# Recognition of Arabidopsis At3g44770 by a helical minibinder

A tyrosine on a loop of the Arabidopsis UPF0725 protein At3g44770 lies within reach of two helices of a 66-residue, three-helix minibinder. Its ring offers a surface for packing, and its hydroxyl a partner for hydrogen bonds. All structures and outcomes described here are computed predictions, untested by experiment.

Target sequence: MADILRQLLDCGKLSDETCHSILCGLGQHVDALHLSKTEEEVDGWTSEEDEELDQEYCRQVTESLGFDIDGKVCIPACGISPVFLGANKNPRSEVALYGRLGVHCFNIDKERKFQYMRIPKYNVQYPEAMSFHITVEVNDLADNSAHTLQNLVTRSFSRNGEDLRVSTGICRIKPKTPEREICLVDEEAIDKFYRGVMPNFVSKLGADDDKLRFYEVQEQDVCANDWLRLYTEFALFSYWRYNEDGFESCLPVEIKKIIVETCDTHREPRMKLKSSNAIFHINFNAKSCDYKSVSRRTTDGKPGHIVLEINTWKLSST

Starting binder: MTKKERLKLIKIQHKVLKVFLNKKGVDAEDQDKIFARLQNIKEQTKDEDEKLEKALEYVEEVVKEV

Backbone model:
């Protein structure tokens, strides 16, 4: 065990057989690993080459807020890793959804009508939470001008019984000079009504009092609000996220019904769609299967911050 | 095994797998797919011991195929 730990600390010097043994046997070594960690060997993962590259890596991360990292720098094992896509290559479905979410968030925050075009690159960071620093090319529908957006999307572990939890921390036009920005969502600033255990699914409106909290989305609303389809795709993805081929094979989604729930009443119920905090009860079909989803959108009130919490159930085949 | 020990094992698994994939010349996009799958296994498995076992099974599959 101690020799395996020493080999782990000498990153890049492990034989293929040793890597295989460690990766396949980690569960059996927990107690021995715990005991041997008292040696300073755990902290000795540096070399002269790594120190130089780590400094350049840190500079690139700091100056770009993690969005621009040269593919030639030495990246720490748990560091931010760049993924460069080809001229016409598409990102995997999860990354595409997150890029579209960032554009949606920017459009709400800045009252713009940017159209998602493509993702030329993105950066990922593991483990525990997954962070995505996504570069998105967009077209401004107002004047057909091209822009580059930078969107930070974080996927975190479940907190409230949801299947999927994502948040946006940065949604900006790429600055010409280095800028600093607060990217963390302030959980304590989220409206208490929308915190806690995920609400139960609502399929039908009952008494007249329900009209104060609920609005049944109309077909014209779906046409006018393309992001309702985006949320429905997120709901499908939350069900299929471990199998992206399964998710992709089910597209496109067909929205059957959406009920929007808010704490606040509105003189015009349709205004619930514009509320910063809302709960979406979605019935949809995909590849002859019916689904239901509860999707809760919240914010901490800071520019560009959205939290989306999703539960999705597959019902029966249609 | 304690929560602290499990977190340490997860970090070690990640580091060693990253080194292995780099040595095998797996590109960044394929590495992203692999680590995303590991994360999804961990998130969908409720039992902490089963979570580790399923993650190790997938890692073994990856090491075999690369």
């Amino acid at each position: 065990m101690a020799d395996i730990l020493r080999q782990l600390l000498d990153c890049g010097k492990l034989s293929d057989e040793t890597c295989h043994s460690i990766l396949c046997g980690l569960g059996q070594h927990v107690d021995a690993l715990h005991l041997s960690k008292t040696e300073e060997e755990v902290d000795g993962w540096t070399s002269e080459e790594d120190e130089e590259l780590d400094q350049e890596y840190c500079r690139q991360v700091t100056e770009s807020l993690g969005f621009d990292i040269d593919g030639k720098v030495c990246i720490p094992a748990c560091g931010i890793s760049p993924v460069f896509l080809g001229a016409n290559k598409n990102p995997r479905s999860e990354v595409a959804l997150y890029g579209r979410l960032g554009v949606h968030c920017f459009n709400i925050d800045k009252e713009r009508k940017f159209q998602y075009m493509r993702i030329p690159k993105y950066n990922v960071q593991y483990p525990e939470a997954m962070s995505f620093h996504i570069t998105v090319e967009v077209n401004d529908l107002a004047d057909n001008s091209a822009h580059t957006l930078q969107n930070l999307v974080t996927r975190s572990f479940s907190r409230n019984g949801e299947d999927l939890r994502v948040s946006t921390g940065i949604c900006r036009i790429k600055p010409k000079t280095p800028e600093r920005e607060i990217c963390l969502v302030d959980e304590e600033a989220i409206d208490k009504f929308y915190r806690g255990v995920m609400p139960n699914f609502v399929s039908k409106l009952g008494a007249d009092d329900d009209k104060l909290r609920f609005y049944e989305v109309q077909e014209q609303d779906v046409c006018a609000n393309d992001w309702l389809r985006l949320y429905t795709e997120f709901a499908l993805f939350s069900y299929w996220r471990y199998n992206e081929d399964g998710f992709e094979s089910c597209l496109p989604v067909e929205i059957k019904k959406i009920i929007v729930e808010t704490c606040d009443t509105h003189r015009e119920p349709r205004m619930k769609l514009k509320s910063s905090n809302a709960i979406f009860h979605i019935n949809f079909n995909a590849k002859s299967c019916d689904y239901k989803s509860v999707s809760r959108r919240t914010t901490d009130g800071k520019p560009g911050h959205i939290v989306l919490e999703i539960n999705t159930w597959k019902l029966s085949s249609t | 095994m304690t929560k602290k020990e499990r977190l340490k094992l997860i970090k070690i698994q990640h580091k060693v797998l990253k080194v292995f994939l780099n040595k095998k010349g797996v590109d960044a996009e394929d590495q992203d797919k692999i680590f995303a799958r590991l994360q999804n296994i961990k998130e969908q498995t409720k039992d902490e011991d089963e979570k580790l076992e399923k993650a190790l099974e997938y890692v073994e599959e990856v090491v075999k195929e690369v």

That tyrosine is the target's Y126. Each variant below makes one swap in the binder and is compared with the parent sequence, meaning the best design so far.

## Around the tyrosine, and the scaffold behind

The H14L variant, altered in helix 1, is predicted to lose binding strength against the parent sequence. Histidine donates a hydrogen bond to the backbone of target A77 and rests against C78, Y126 and P127, whereas leucine only grazes Y126. The site appears to suit a flat, polar ring that can bond and pack at once. H14 stays.

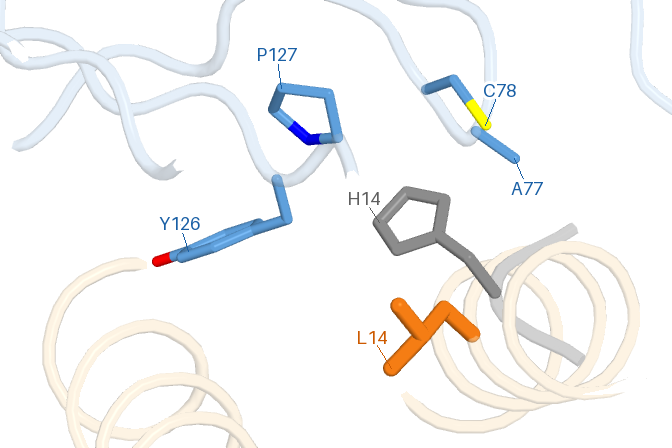
H14L, with the old side chain in gray, the new one in orange and target A77, C78, Y126 and P127 in blue. Only one of the repeated predictions is pictured each time, with dashes for its possible hydrogen bonds; a bond that most other predictions lack is treated as absent in the text.

The modelled binding outcome for L52G, in helix 3, is a wash. Neither residue holds a lasting contact with the target, which may explain the tolerance even though glycine generally weakens helices. Leucine is retained.

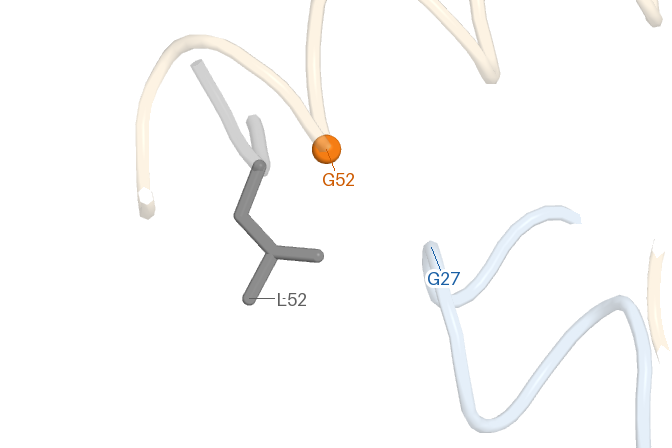
L52G, shown with target G27.

If F35L were made in helix 2, binding would probably be unaffected. Both side chains lie against target Y126, suggesting that this contact does not require an aromatic partner. Binder K33 also gains contact with target R92, and binder Q44 bonds to the backbone of target Y242, without net benefit. The swap is not kept.

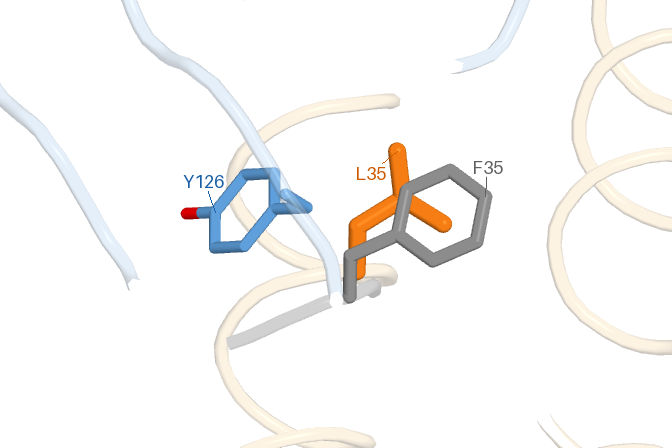
F35L beside target Y126.

## The first turns of helix 1

E5Y brings no predicted change in binding. Glutamate touches target V30 and hydrogen-bonds to H34, while tyrosine leans on the target's V42 instead. One small patch seems to substitute for another, and the parent sequence stands.

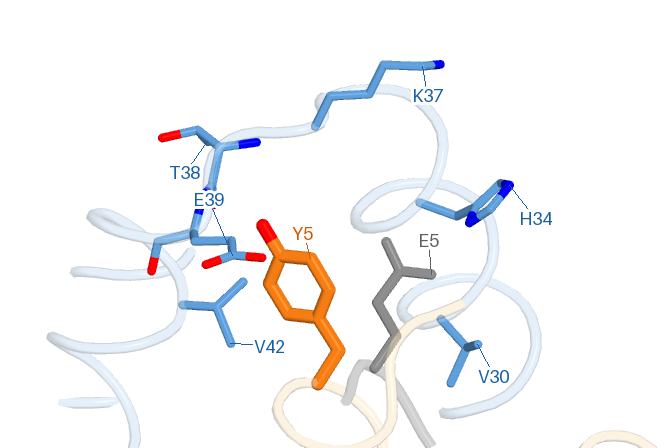
E5Y among target V30, H34, K37, T38, E39 and V42.

Benchmarked against the parent sequence, L7Q ranks about equally for computed binding. Leucine only brushes target E128, and glutamine finds no steady partner, so there is apparently little to lose. L7 remains.

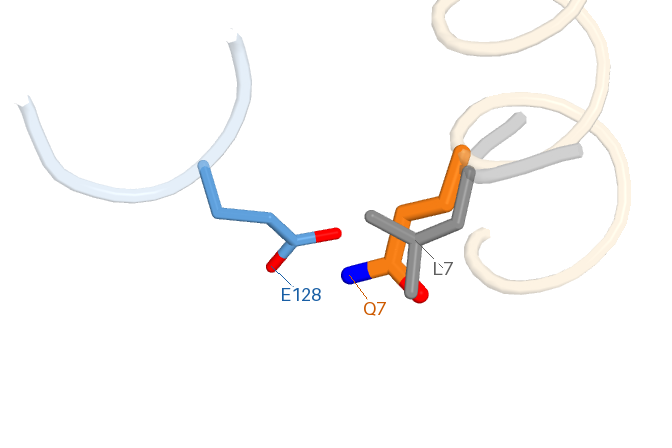
L7Q, shown with target E128.

## Polar and nonpolar patches along the helices

The N40F variant, altered in helix 2, is expected to keep the strength of the parent sequence. Asparagine hydrogen-bonds to target R155 and the backbone of R241, and touches Y242. Phenylalanine gives up the bonds but spreads across those residues as well as the target's E94 and F237. Broader packing plausibly offsets the lost polar contacts. The swap is not adopted.

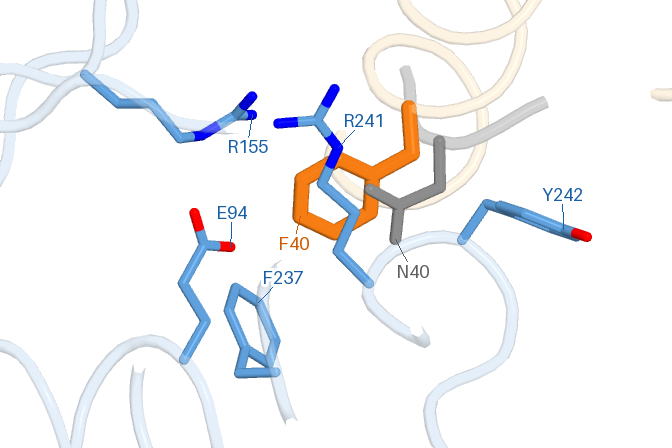
N40F among target E94, R155, F237, R241 and Y242.

For I12S, in helix 1, the predicted outcome is a draw. Isoleucine sits against target L8 and L33, and the small, polar serine keeps no stable contact. Those hydrophobic contacts seem to contribute little, although the contacts alone do not show why. I12 stays.

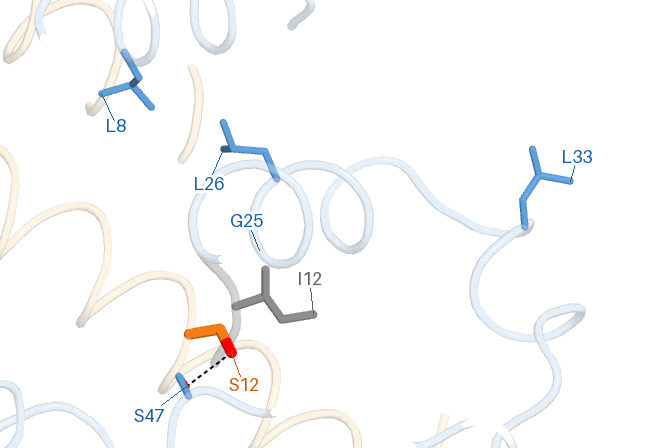
I12S with target L8, G25, L26, L33 and S47.

## The arginine and tyrosine cluster

If D32W were made in helix 2, binding would be expected to suffer severely. Aspartate forms a salt bridge with target R92 and hydrogen bonds with Y122 and Y126. Tryptophan touches the target's R92, E94, V95, V124, Y126 and F132 but makes none of those polar links.

The disturbance also spreads. Binder H14 loses its bond to target A77, binder K18 trades its bond to target S81 for one to the A77 backbone, and binder A28 leaves target V83. The bulky indole probably shifts the binder in a site better suited to a compact carboxylate. The swap is rejected.

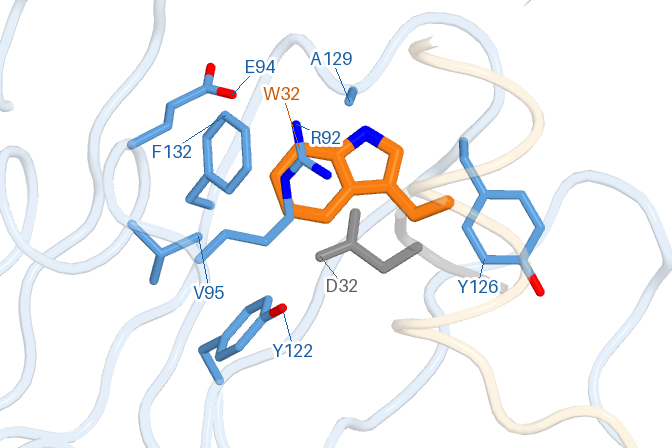
D32W among target R92, E94, V95, Y122, Y126, A129 and F132.

D32H gives a worse predicted binder, though the loss is smaller than with tryptophan. Histidine preserves the hydrogen bonds to target Y122 and Y126 but loses the salt bridge to R92. New contacts between binder E43 and target Y242 do not make up the difference. Together, the two swaps suggest that hydrogen bonding alone is insufficient here and that the negative charge matters. D32 is retained.

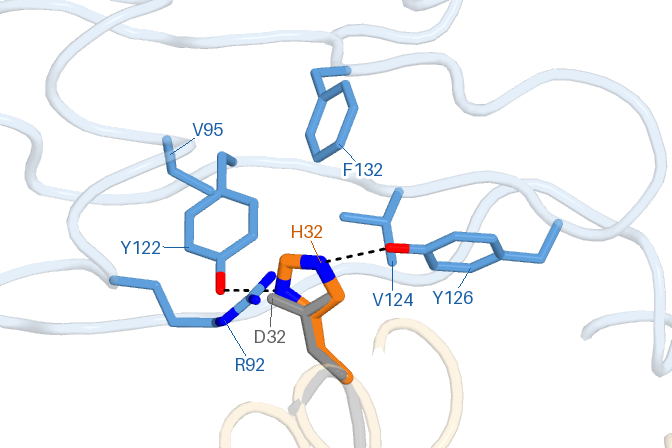
D32H among target R92, V95, Y122, V124, Y126 and F132.

## The far end of helix 2

Set against the parent sequence, E43W ranks about level for predicted binding. Glutamate forms salt bridges with target R155 and R241 and touches F157, whereas tryptophan lies along the target's S156, F157 and Y242. Binder N40 and Q44 rearrange their contacts with the target nearby. Packing may compensate for charge pairing here, as it does not at binder position 32. E43 stays.

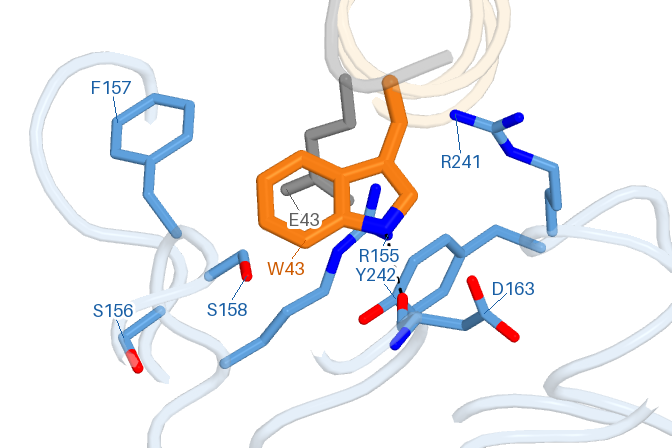
E43W with target R155, S156, F157, S158, D163, R241 and Y242.

The K42Q variant is predicted to gain strength over the parent sequence. Lysine has no settled contact, while glutamine rests on target F157. A neutral amide may sit more easily than a positive charge in a region that includes the target's R155 and R241.

Elsewhere, binder K11 and E43 gain contact with target P127 and Y242, respectively, while binder M1, Q13 and L17 release target V30, L26 and L23. The benefit may therefore partly reflect a change in how the whole binder sits. K42Q joins the parent sequence.

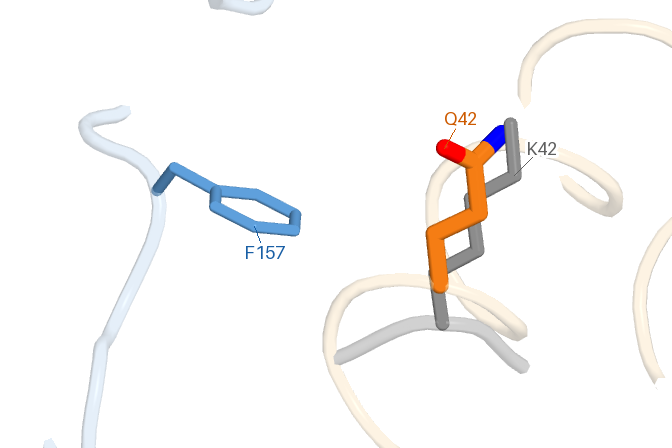
K42Q beside target F157.

With this new parent sequence as the point of comparison, the computed outcome for Q44K is a wash. Glutamine and lysine both lean on target Y242, presumably through the methylene groups they share, and the added charge finds no partner. Q44 remains.

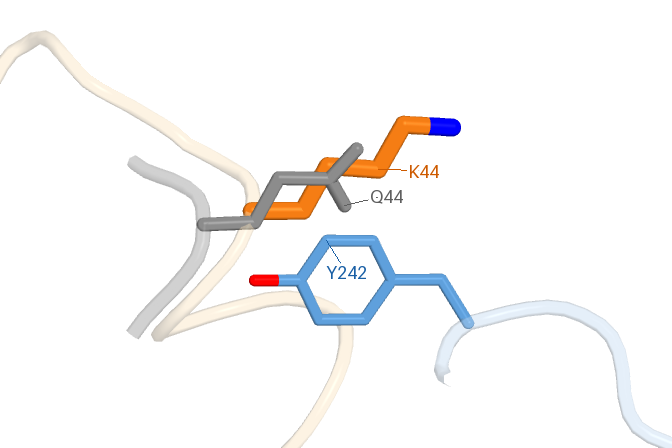
Q44K beside target Y242.

If Q39F were made, binding would be expected to improve. In the parent sequence, glutamine touches target Y126, P127 and M130 and hydrogen-bonds to the P127 backbone. Phenylalanine instead nestles among the target's A129, M130, R155, S156 and F157. Binder E43 gains a hydrogen bond to target Y242, while binder K11 loses contact with target P127.

The ring spans two stretches of the target chain, and burying it among their nonpolar groups probably outweighs the lost backbone bond. Q39F is carried forward alongside K42Q.

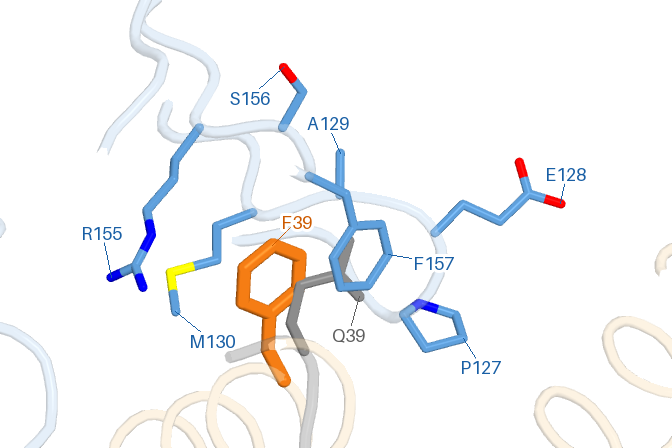
Q39F among target P127, E128, A129, M130, R155, S156 and F157.

## The flank formed by helices 1 and 3

E5F makes no difference to modelled binding. In the current parent sequence, E5 has no persistent contact, and phenylalanine reaches target V42. As with tyrosine at this position, an aromatic touch at the rim seems to add little. The swap is set aside.

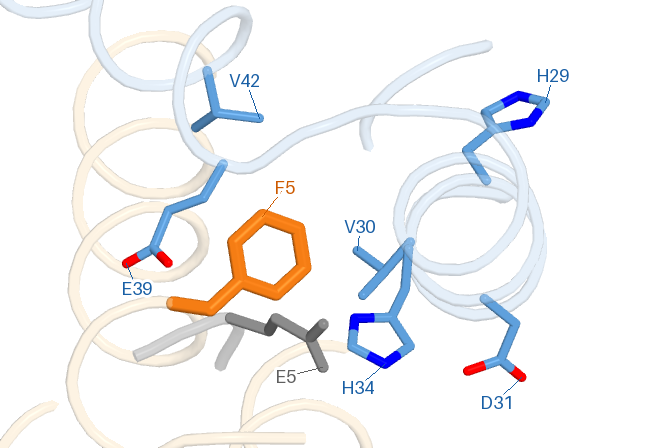
E5F with target H29, V30, D31, H34, E39 and V42.

Compared with the parent sequence, the helix 3 variant E60K ranks about the same for predicted binding. Glutamate by now has no steady partner. Lysine meets target C24, while binder L9 slips away from target L33. Neither charge forms a salt bridge, which may be why the reversal is tolerated. E60 stays.

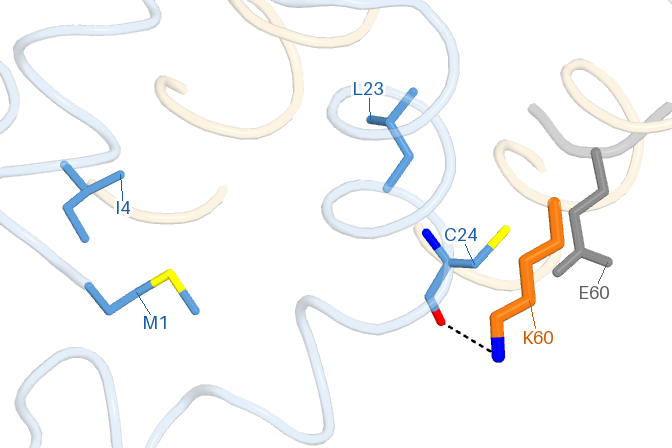
E60K with target M1, I4, L23 and C24.

## The basic patch beside helix 2

The N40D variant is predicted to hold the strength of the parent sequence. Aspartate replaces asparagine's hydrogen bond to target R155 with a salt bridge and still touches Y242, but loses the bond to the R241 backbone. This looks like an even exchange, and N40 is kept.

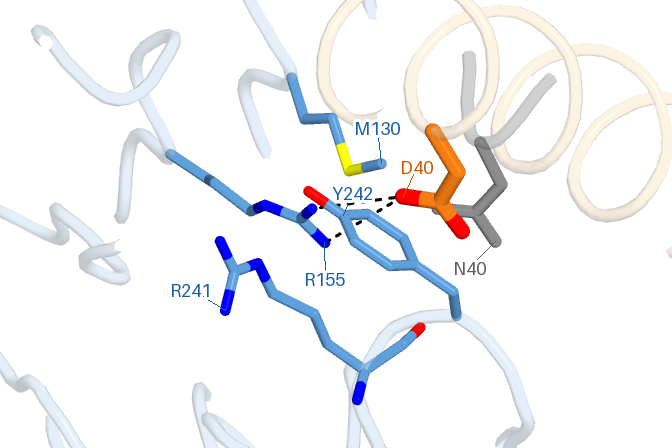
N40D with target M130, R155, R241 and Y242.

## The interface as a whole

The best design combines Q39F and K42Q. It ranks far above the starting binder for predicted binding, and its interface is modelled with confidence.

Final binder: MTKKERLKLIKIQHKVLKVFLNKKGVDAEDQDKIFARLFNIQEQTKDEDEKLEKALEYVEEVVKEV

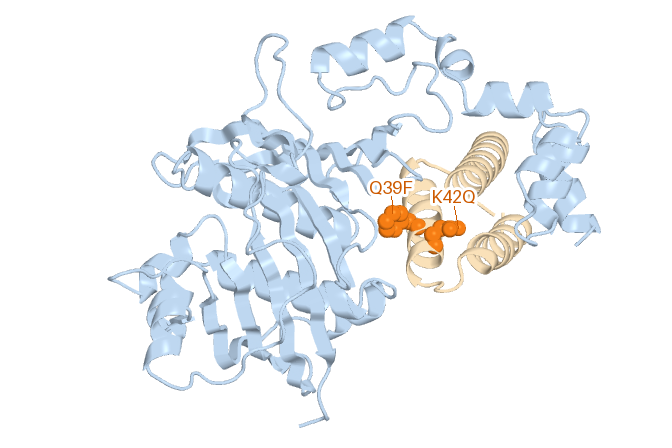
The final complex, with the target in pale blue, the binder in pale orange and the side chains changed by Q39F and K42Q as orange spheres.

The predictions favor a binder with two polar anchors around target Y126. Binder position 32 calls for a compact acid that pairs with target R92 and bonds to Y122 and Y126. Binder position 14 favors histidine, which packs by the tyrosine while bonding to the backbone of target A77. Further along helix 2, the models prefer an aromatic ring at position 39, between target M130 and F157, and neutral glutamine over lysine at position 42.

Binder positions 5, 7, 12, 35, 40, 43, 44, 52 and 60 tolerate the swaps tried without predicted gain, so extra contact alone is a poor guide. The changes to avoid are an aliphatic replacement such as leucine at position 14, and loss of the charge at position 32, especially in exchange for a bulky ring.